Tuning a minibinder against a Sphingobacterium RteC domain protein

The surface this binder covers is a mostly helical face of an RteC domain-containing protein from Sphingobacterium, where aromatic and small nonpolar side chains lie among lysines and glutamines. The binder has 63 residues and three helices. All structures and changes in binding described here come from computation, not from experiment.

The target, possibly one domain of the full protein: MKYPLNKIIDKIHHQEEKFLSNSSCLIDAAKQMTFYLQGLLSAVKKYVLNEDLKNDEEEVQFFRTIKPQILGRLIYYNKVYRIDTTYAVTNGKMY

The starting binder: MSPIERAVRSYVRKVRKIKNAKSIEEAIDIFEEAREDVPRSLSKGDVLKVFPIVGYLNEKGDF

The two are predicted to dock like this:
């Protein structure tokens, strides 16, 4: 596998630190993080699930592993900061 | 064209290149670079307007 799970988790944590340290408002930081996670999930999904050219079984399995991690962070921001994530997750059934 | 509209178009153009990525690492790098360029030309409040718009366009399948 070319891109291990912990690298994506580290990117997510780094981005959380960046938004929290650079924002004067926690809600604005949470909004920025929500939109970052939505974009990250979309980018990986577009690559991994884009037809026969990207049918690497290890990459597909990697996506299936990281997807719940990203969705869990989106649910966290919805629950704690009440950020609307209807585009990504409302009850754990959507992406 | 407003600065926000320009930033949205620039972001969308850059992330459309993900279809040409040759690895997950490259796809993420393309996303990261496109996202990092947005705040350089906008106020903090304007940045908060760009990413809801691009999220909506992404949900519609525009890229």
């Amino acid at each position: 596998m070319k891109y291990p799970l912990n690298k994506i988790i580290d990117k997510i944590h780094h981005q959380e630190e960046k938004f929290l340290s650079n924002s004067s408002c926690l809600i604005d930081a949470a909004k920025q993080m929500t939109f970052y996670l939505q974009g990250l999930l979309s980018a990986v999904k577009k690559y991994v699930l884009n037809e026969d050219l990207k049918n690497d079984e290890e990459e597909v399995q990697f996506f299936r592993t990281i997807k719940p991690q990203i969705l869990g962070r989106l649910i966290y921001y919805n629950k704690v900061y009440r950020i609307d994530t209807t585009y990504a997750v409302t009850n754990g059934k959507m992406y | 064209m407003s600065p926000i509209e320009r930033a949205v178009r620039s972001y969308v153009r850059k992330v459309r290149k993900i279809k040409n990525a040759k690895s997950i690492e490259e796809a993420i790098d393309i996303f990261e670079e496109a996202r990092e360029d947005v705040p350089r030309s906008l106020s903090k409040g304007d940045v908060l307007k760009v990413f809801p718009i691009v999220g909506y366009l992404n949900e519609k399948g525009d890229f």

Each mutant is made from, and compared with, the working design, meaning the best binder so far.

The first mutation is V to S at position 47, in helix 3, where the valine has no lasting contact with the target. Computed binding goes up sharply, and this becomes the working design. The serine has no steady partner either, but binder V15 and F63 now rest against target K46, and binder E25 pairs with target K7. The effect seems indirect, perhaps a shift in how the binder sits.

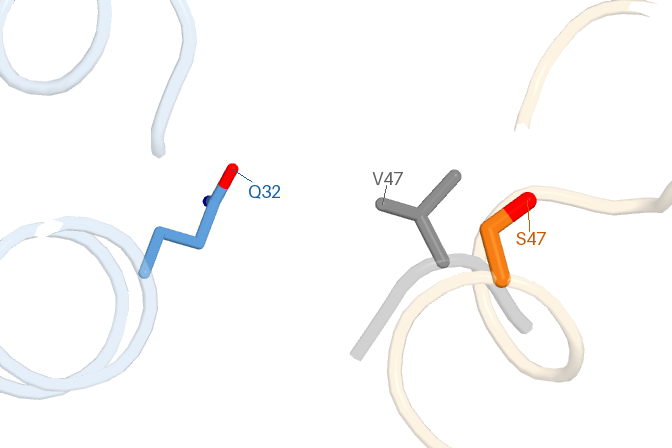
V to S at position 47, with the old side chain in gray, the new in orange and target Q32 in blue. The close-ups each come from a single predicted structure, whose polar contacts are dashed; the discussion ignores those that don't recur across predictions.

Binder F31, in helix 2, lies against target Y36, G39, L40 and A43. With F to I at position 31, the binder is predicted to bind far more weakly, and no reliable bound arrangement emerges. Glycine and alanine leave a hollow on a helix, which a shorter, branched side chain probably cannot fill.

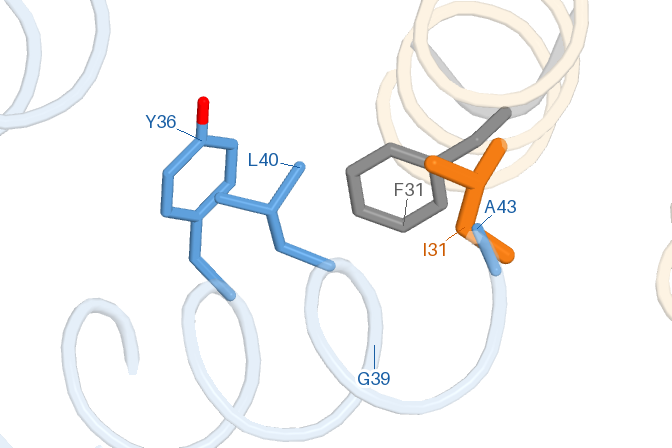
F to I at position 31, with target Y36, G39, L40 and A43.

The next mutant combines G to I at position 55 with F to E at position 63. The glycine grazes target Y87, while the terminal phenylalanine holds target K46 through packing and a backbone hydrogen bond. The modelled interface deteriorates badly. The isoleucine reaches target F35, Q38 and Y87, but the glutamate lets go of K46. Either crowding or that lost grip could be responsible.

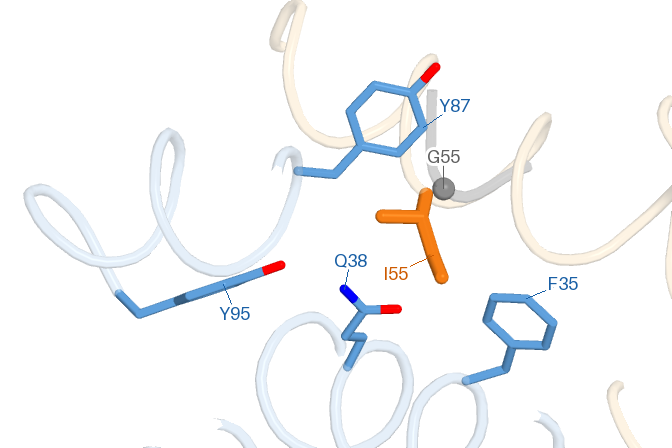
G to I at position 55, with target F35, Q38, Y87 and Y95.

F to Y at position 31 adds a hydroxyl to the ring covering target G39 and A43. Predicted binding is about the same, so phenylalanine stays. Tyrosine keeps the packing and adds hydrogen bonds to the backbone of target Y36 and L40, which may only repay the cost of taking the hydroxyl out of water.

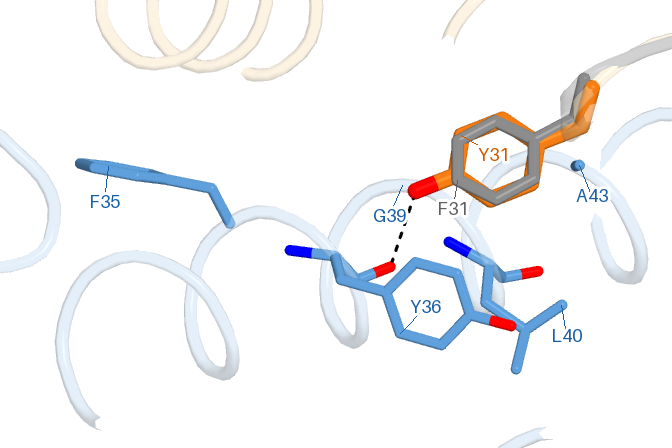
F to Y at position 31, with target F35, Y36, G39, L40 and A43.

R to F at position 35 comes with N to D at position 58. The arginine touches target Y36 and bonds to the backbone of target Q32; the asparagine hydrogen-bonds to target S42 and K46. This mutant is a better predicted binder, and both mutations are kept. The new ring joins target F19, F35 and Y36, while the aspartate retains S42 and forms a salt bridge with K46. Aromatic packing and charge pairing are both plausible causes.

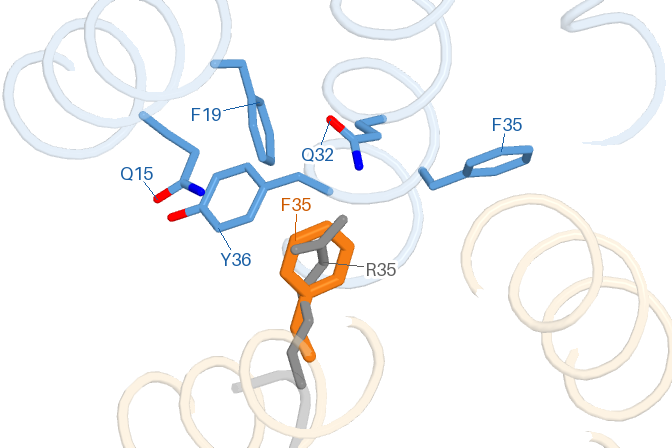
R to F at position 35, with target Q15, F19, Q32, F35 and Y36.

In helix 1, I to Y at position 18 replaces a side chain nestled against target A43, K46 and Y47. Computed binding goes down. The tyrosine misses Y47, and binder V15 and F63 stop packing against target K46, suggesting that the ring is too bulky here.

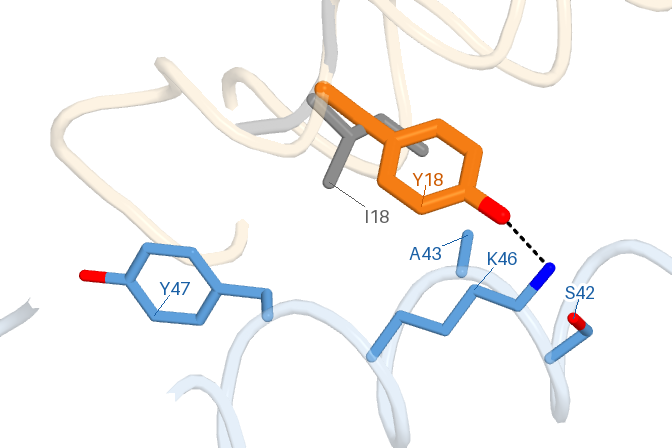
I to Y at position 18, with target S42, A43, K46 and Y47.

E to D at position 25 shortens a helix 2 residue that leans on target Y3 and pairs with target K7. The modelled interface is no better or worse, and glutamate remains. Aspartate gives up Y3 but keeps the salt bridge, so the extra length appears dispensable.

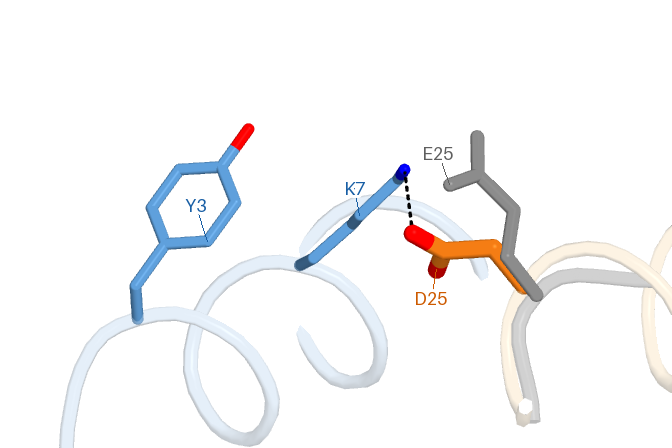
E to D at position 25, with target Y3 and K7.

N to S at position 20 alters a helix 1 residue with no regular partner on the target. Computed binding holds level, and the mutation is dropped. Serine makes no steady contact either, which probably explains the result.

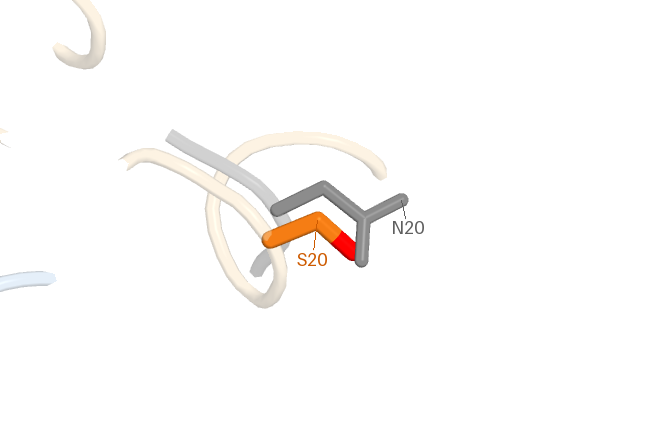
N to S at position 20, with no target residue near enough to show.

Another mutant pairs D to L at position 29, off the interface, with F to Q at position 35, whose ring meets target F19, F35 and Y36. It is predicted to bind about as tightly, and neither mutation is adopted. The leucine finds no partner, and the glutamine keeps only Y36. New contacts from binder L48 to target F35 and binder Y56 to target M94 may compensate, or the ring may contribute little.

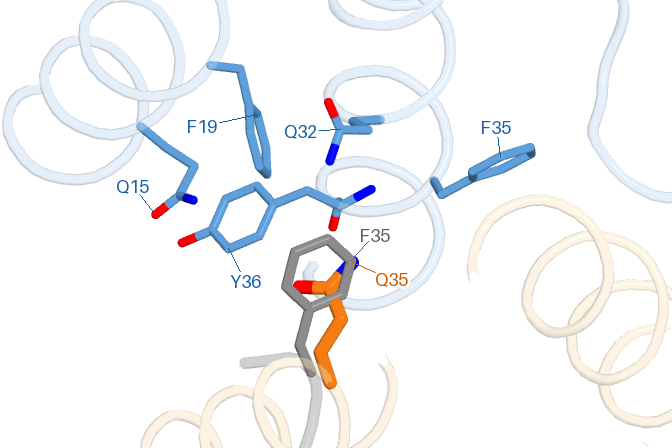
F to Q at position 35, with target Q15, F19, Q32, F35 and Y36.

I to V at position 18 trims the residue facing target A43, K46 and Y47, while P to L at position 39 replaces a helix 2 proline with no steady contact. The modelled interface improves, and both enter the working design. Valine keeps the same partners, and leucine reaches target F19. That nonpolar contact, or relieving the helix of a proline, could explain the gain, though neither mutation is tested alone.

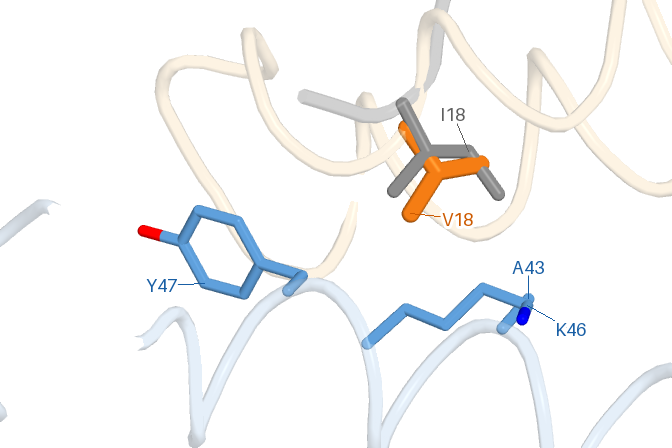
I to V at position 18, with target A43, K46 and Y47.

In helix 3, I to L at position 53 accompanies D to L at position 58. The isoleucine has no stable target contact, whereas the aspartate engages target S42 and K46. Computed binding falls steeply. Neither leucine holds on to the target, and binder V15 slips off target K46. Losing the aspartate's hydrogen bond and salt bridge is the likeliest cause, although position 53 may contribute.

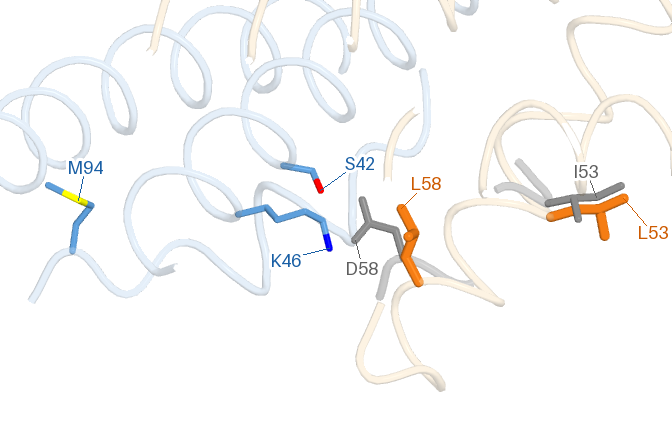
D to L at position 58 and I to L at position 53, with target S42, K46 and M94.

F to L at position 31 changes the residue over target Y36, G39, L40 and A43, and I to T at position 53 changes one outside the interface. The result is a far poorer predicted binder, with no dependable placement on the target. A need for the ring would fit the earlier isoleucine and tyrosine results, but threonine might also unsettle helix 3.

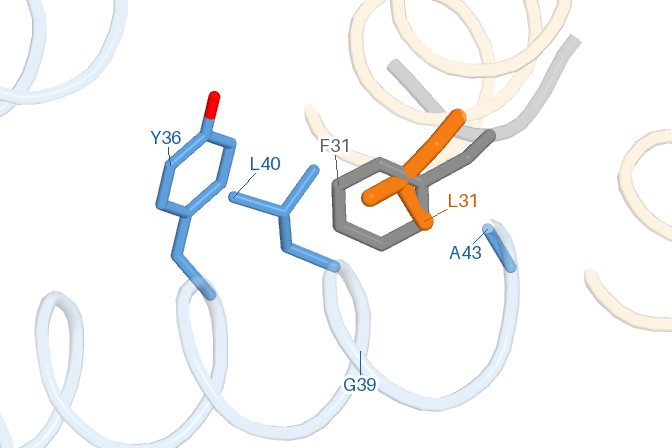
F to L at position 31, with target Y36, G39, L40 and A43.

Next come K to P at position 44, where the lysine lies along target D28 and Q32, and G to N at position 55, beside target Y87. Predicted binding hardly moves, so the working design stands. Proline loses the lysine's contacts and asparagine gains a hydrogen bond to target Q38, changes that may cancel.

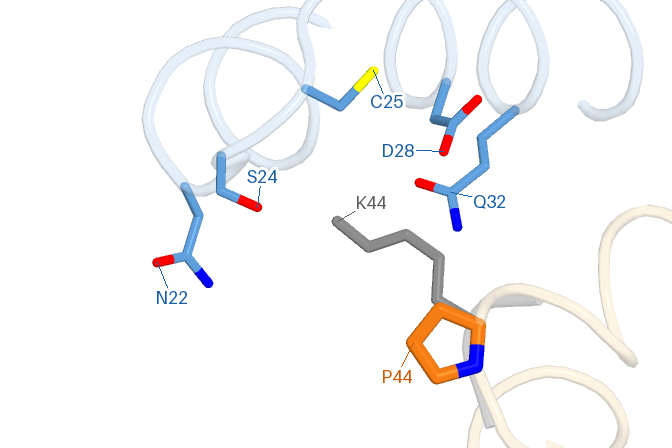
K to P at position 44, with target N22, S24, C25, D28 and Q32.

F to R at position 35 restores the original residue in place of the ring on target F19, F35 and Y36. It is joined by Y to I at position 56, where the tyrosine skims target Y87. Computed binding is essentially unchanged, and neither is kept. Arginine touches target Y36 and hydrogen-bonds to target Q32, which also gains a bond from binder S47; the isoleucine has no steady partner. Polar contacts may be standing in for aromatic ones.

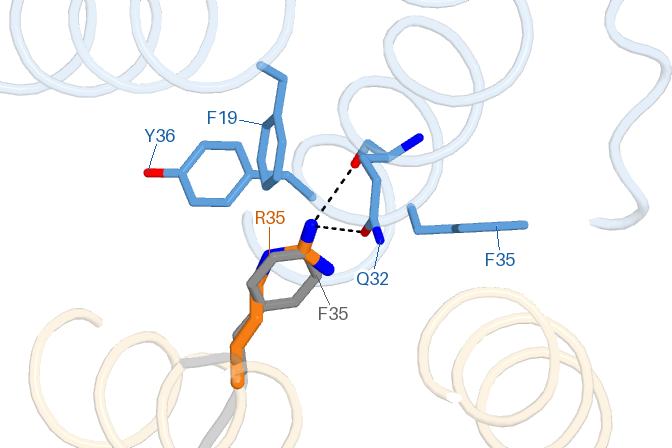
F to R at position 35, with target F19, Q32, F35 and Y36.

F to Q at position 63 changes only the terminal residue that holds target K46. It is predicted to impair binding severely. Glutamine makes no lasting contact, and binder V15 also loses K46. As with glutamate earlier, a polar side chain seems ill suited to lying along the lysine's hydrocarbon stem.

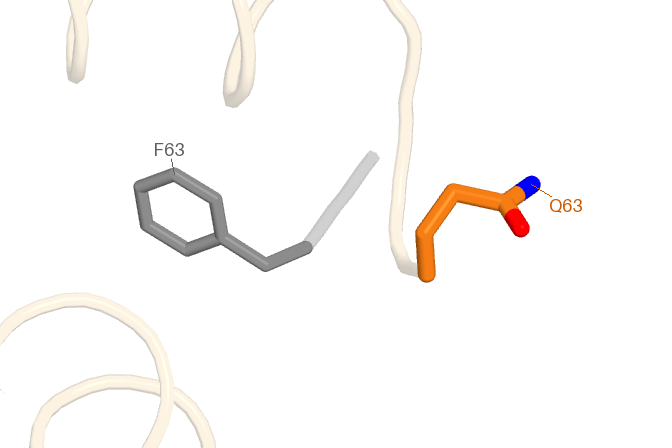
F to Q at position 63, with the old binder overlaid on the new pose and no target residue near enough to show.

Binder A21 sits in the loop between helices 1 and 2, against target Y47. After A to F at position 21, the modelled interface deteriorates greatly, and the binder cannot be placed with confidence. There is probably no room for a ring at such close quarters.

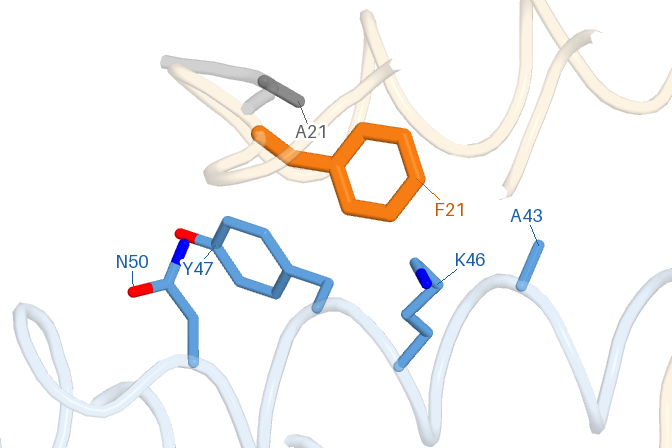
A to F at position 21, with target A43, K46, Y47 and N50.

F to L at position 63 swaps the ring on target K46 for an aliphatic side chain. Predicted binding stays much the same, and phenylalanine is retained. Leucine only brushes K46, the backbone hydrogen bond goes, and binder V15 and V18 lose that lysine too. Contacts alone therefore do not explain why leucine is tolerated and glutamine is not, but nonpolar character may be what matters.

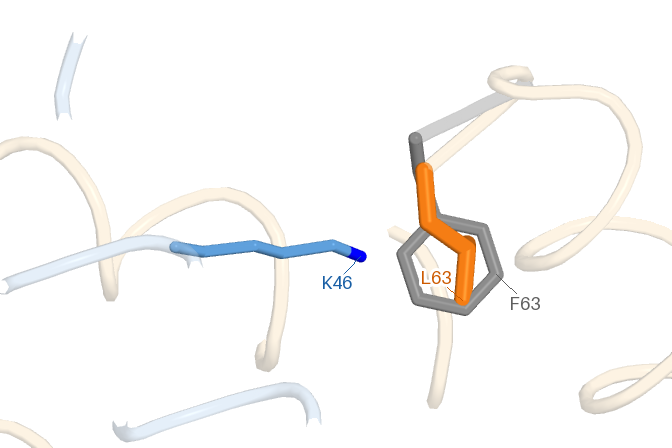
F to L at position 63, with target K46.

The best design overall carries V to S at position 47, R to F at position 35, N to D at position 58, I to V at position 18 and P to L at position 39. It is predicted to bind far more tightly than the start, with a confidently modelled interface.

Its sequence: MSPIERAVRSYVRKVRKVKNAKSIEEAIDIFEEAFEDVLRSLSKGDSLKVFPIVGYLDEKGDF

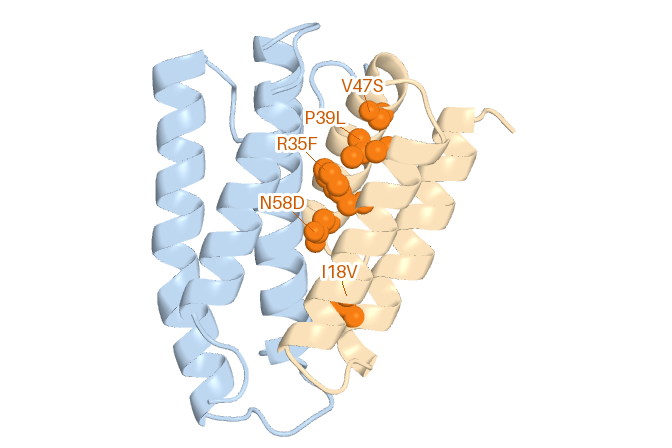
The final complex, with the target in pale blue, the binder in pale orange and side chains that differ from the start as orange spheres.

For this target, the predictions favor an aromatic ring, F or Y, at binder position 31, over target G39 and A43. Around target K46, they favor aspartate at position 58 and a nonpolar F or L at position 63. Near target Y47, compact side chains fare best: alanine at position 21 and valine or isoleucine at position 18. Serine is strongly preferred to valine at position 47, apparently indirectly, and leucine at position 39 may help by covering target F19. Binder I24 and I28 also pack broadly in the model, though neither is varied.

Binder positions 20, 25 and 35 look more forgiving. The changes to avoid, on these predictions, are losing the ring at position 31, adding bulk at 18 or 21, making 63 polar and, probably, putting a nonpolar side chain at 58.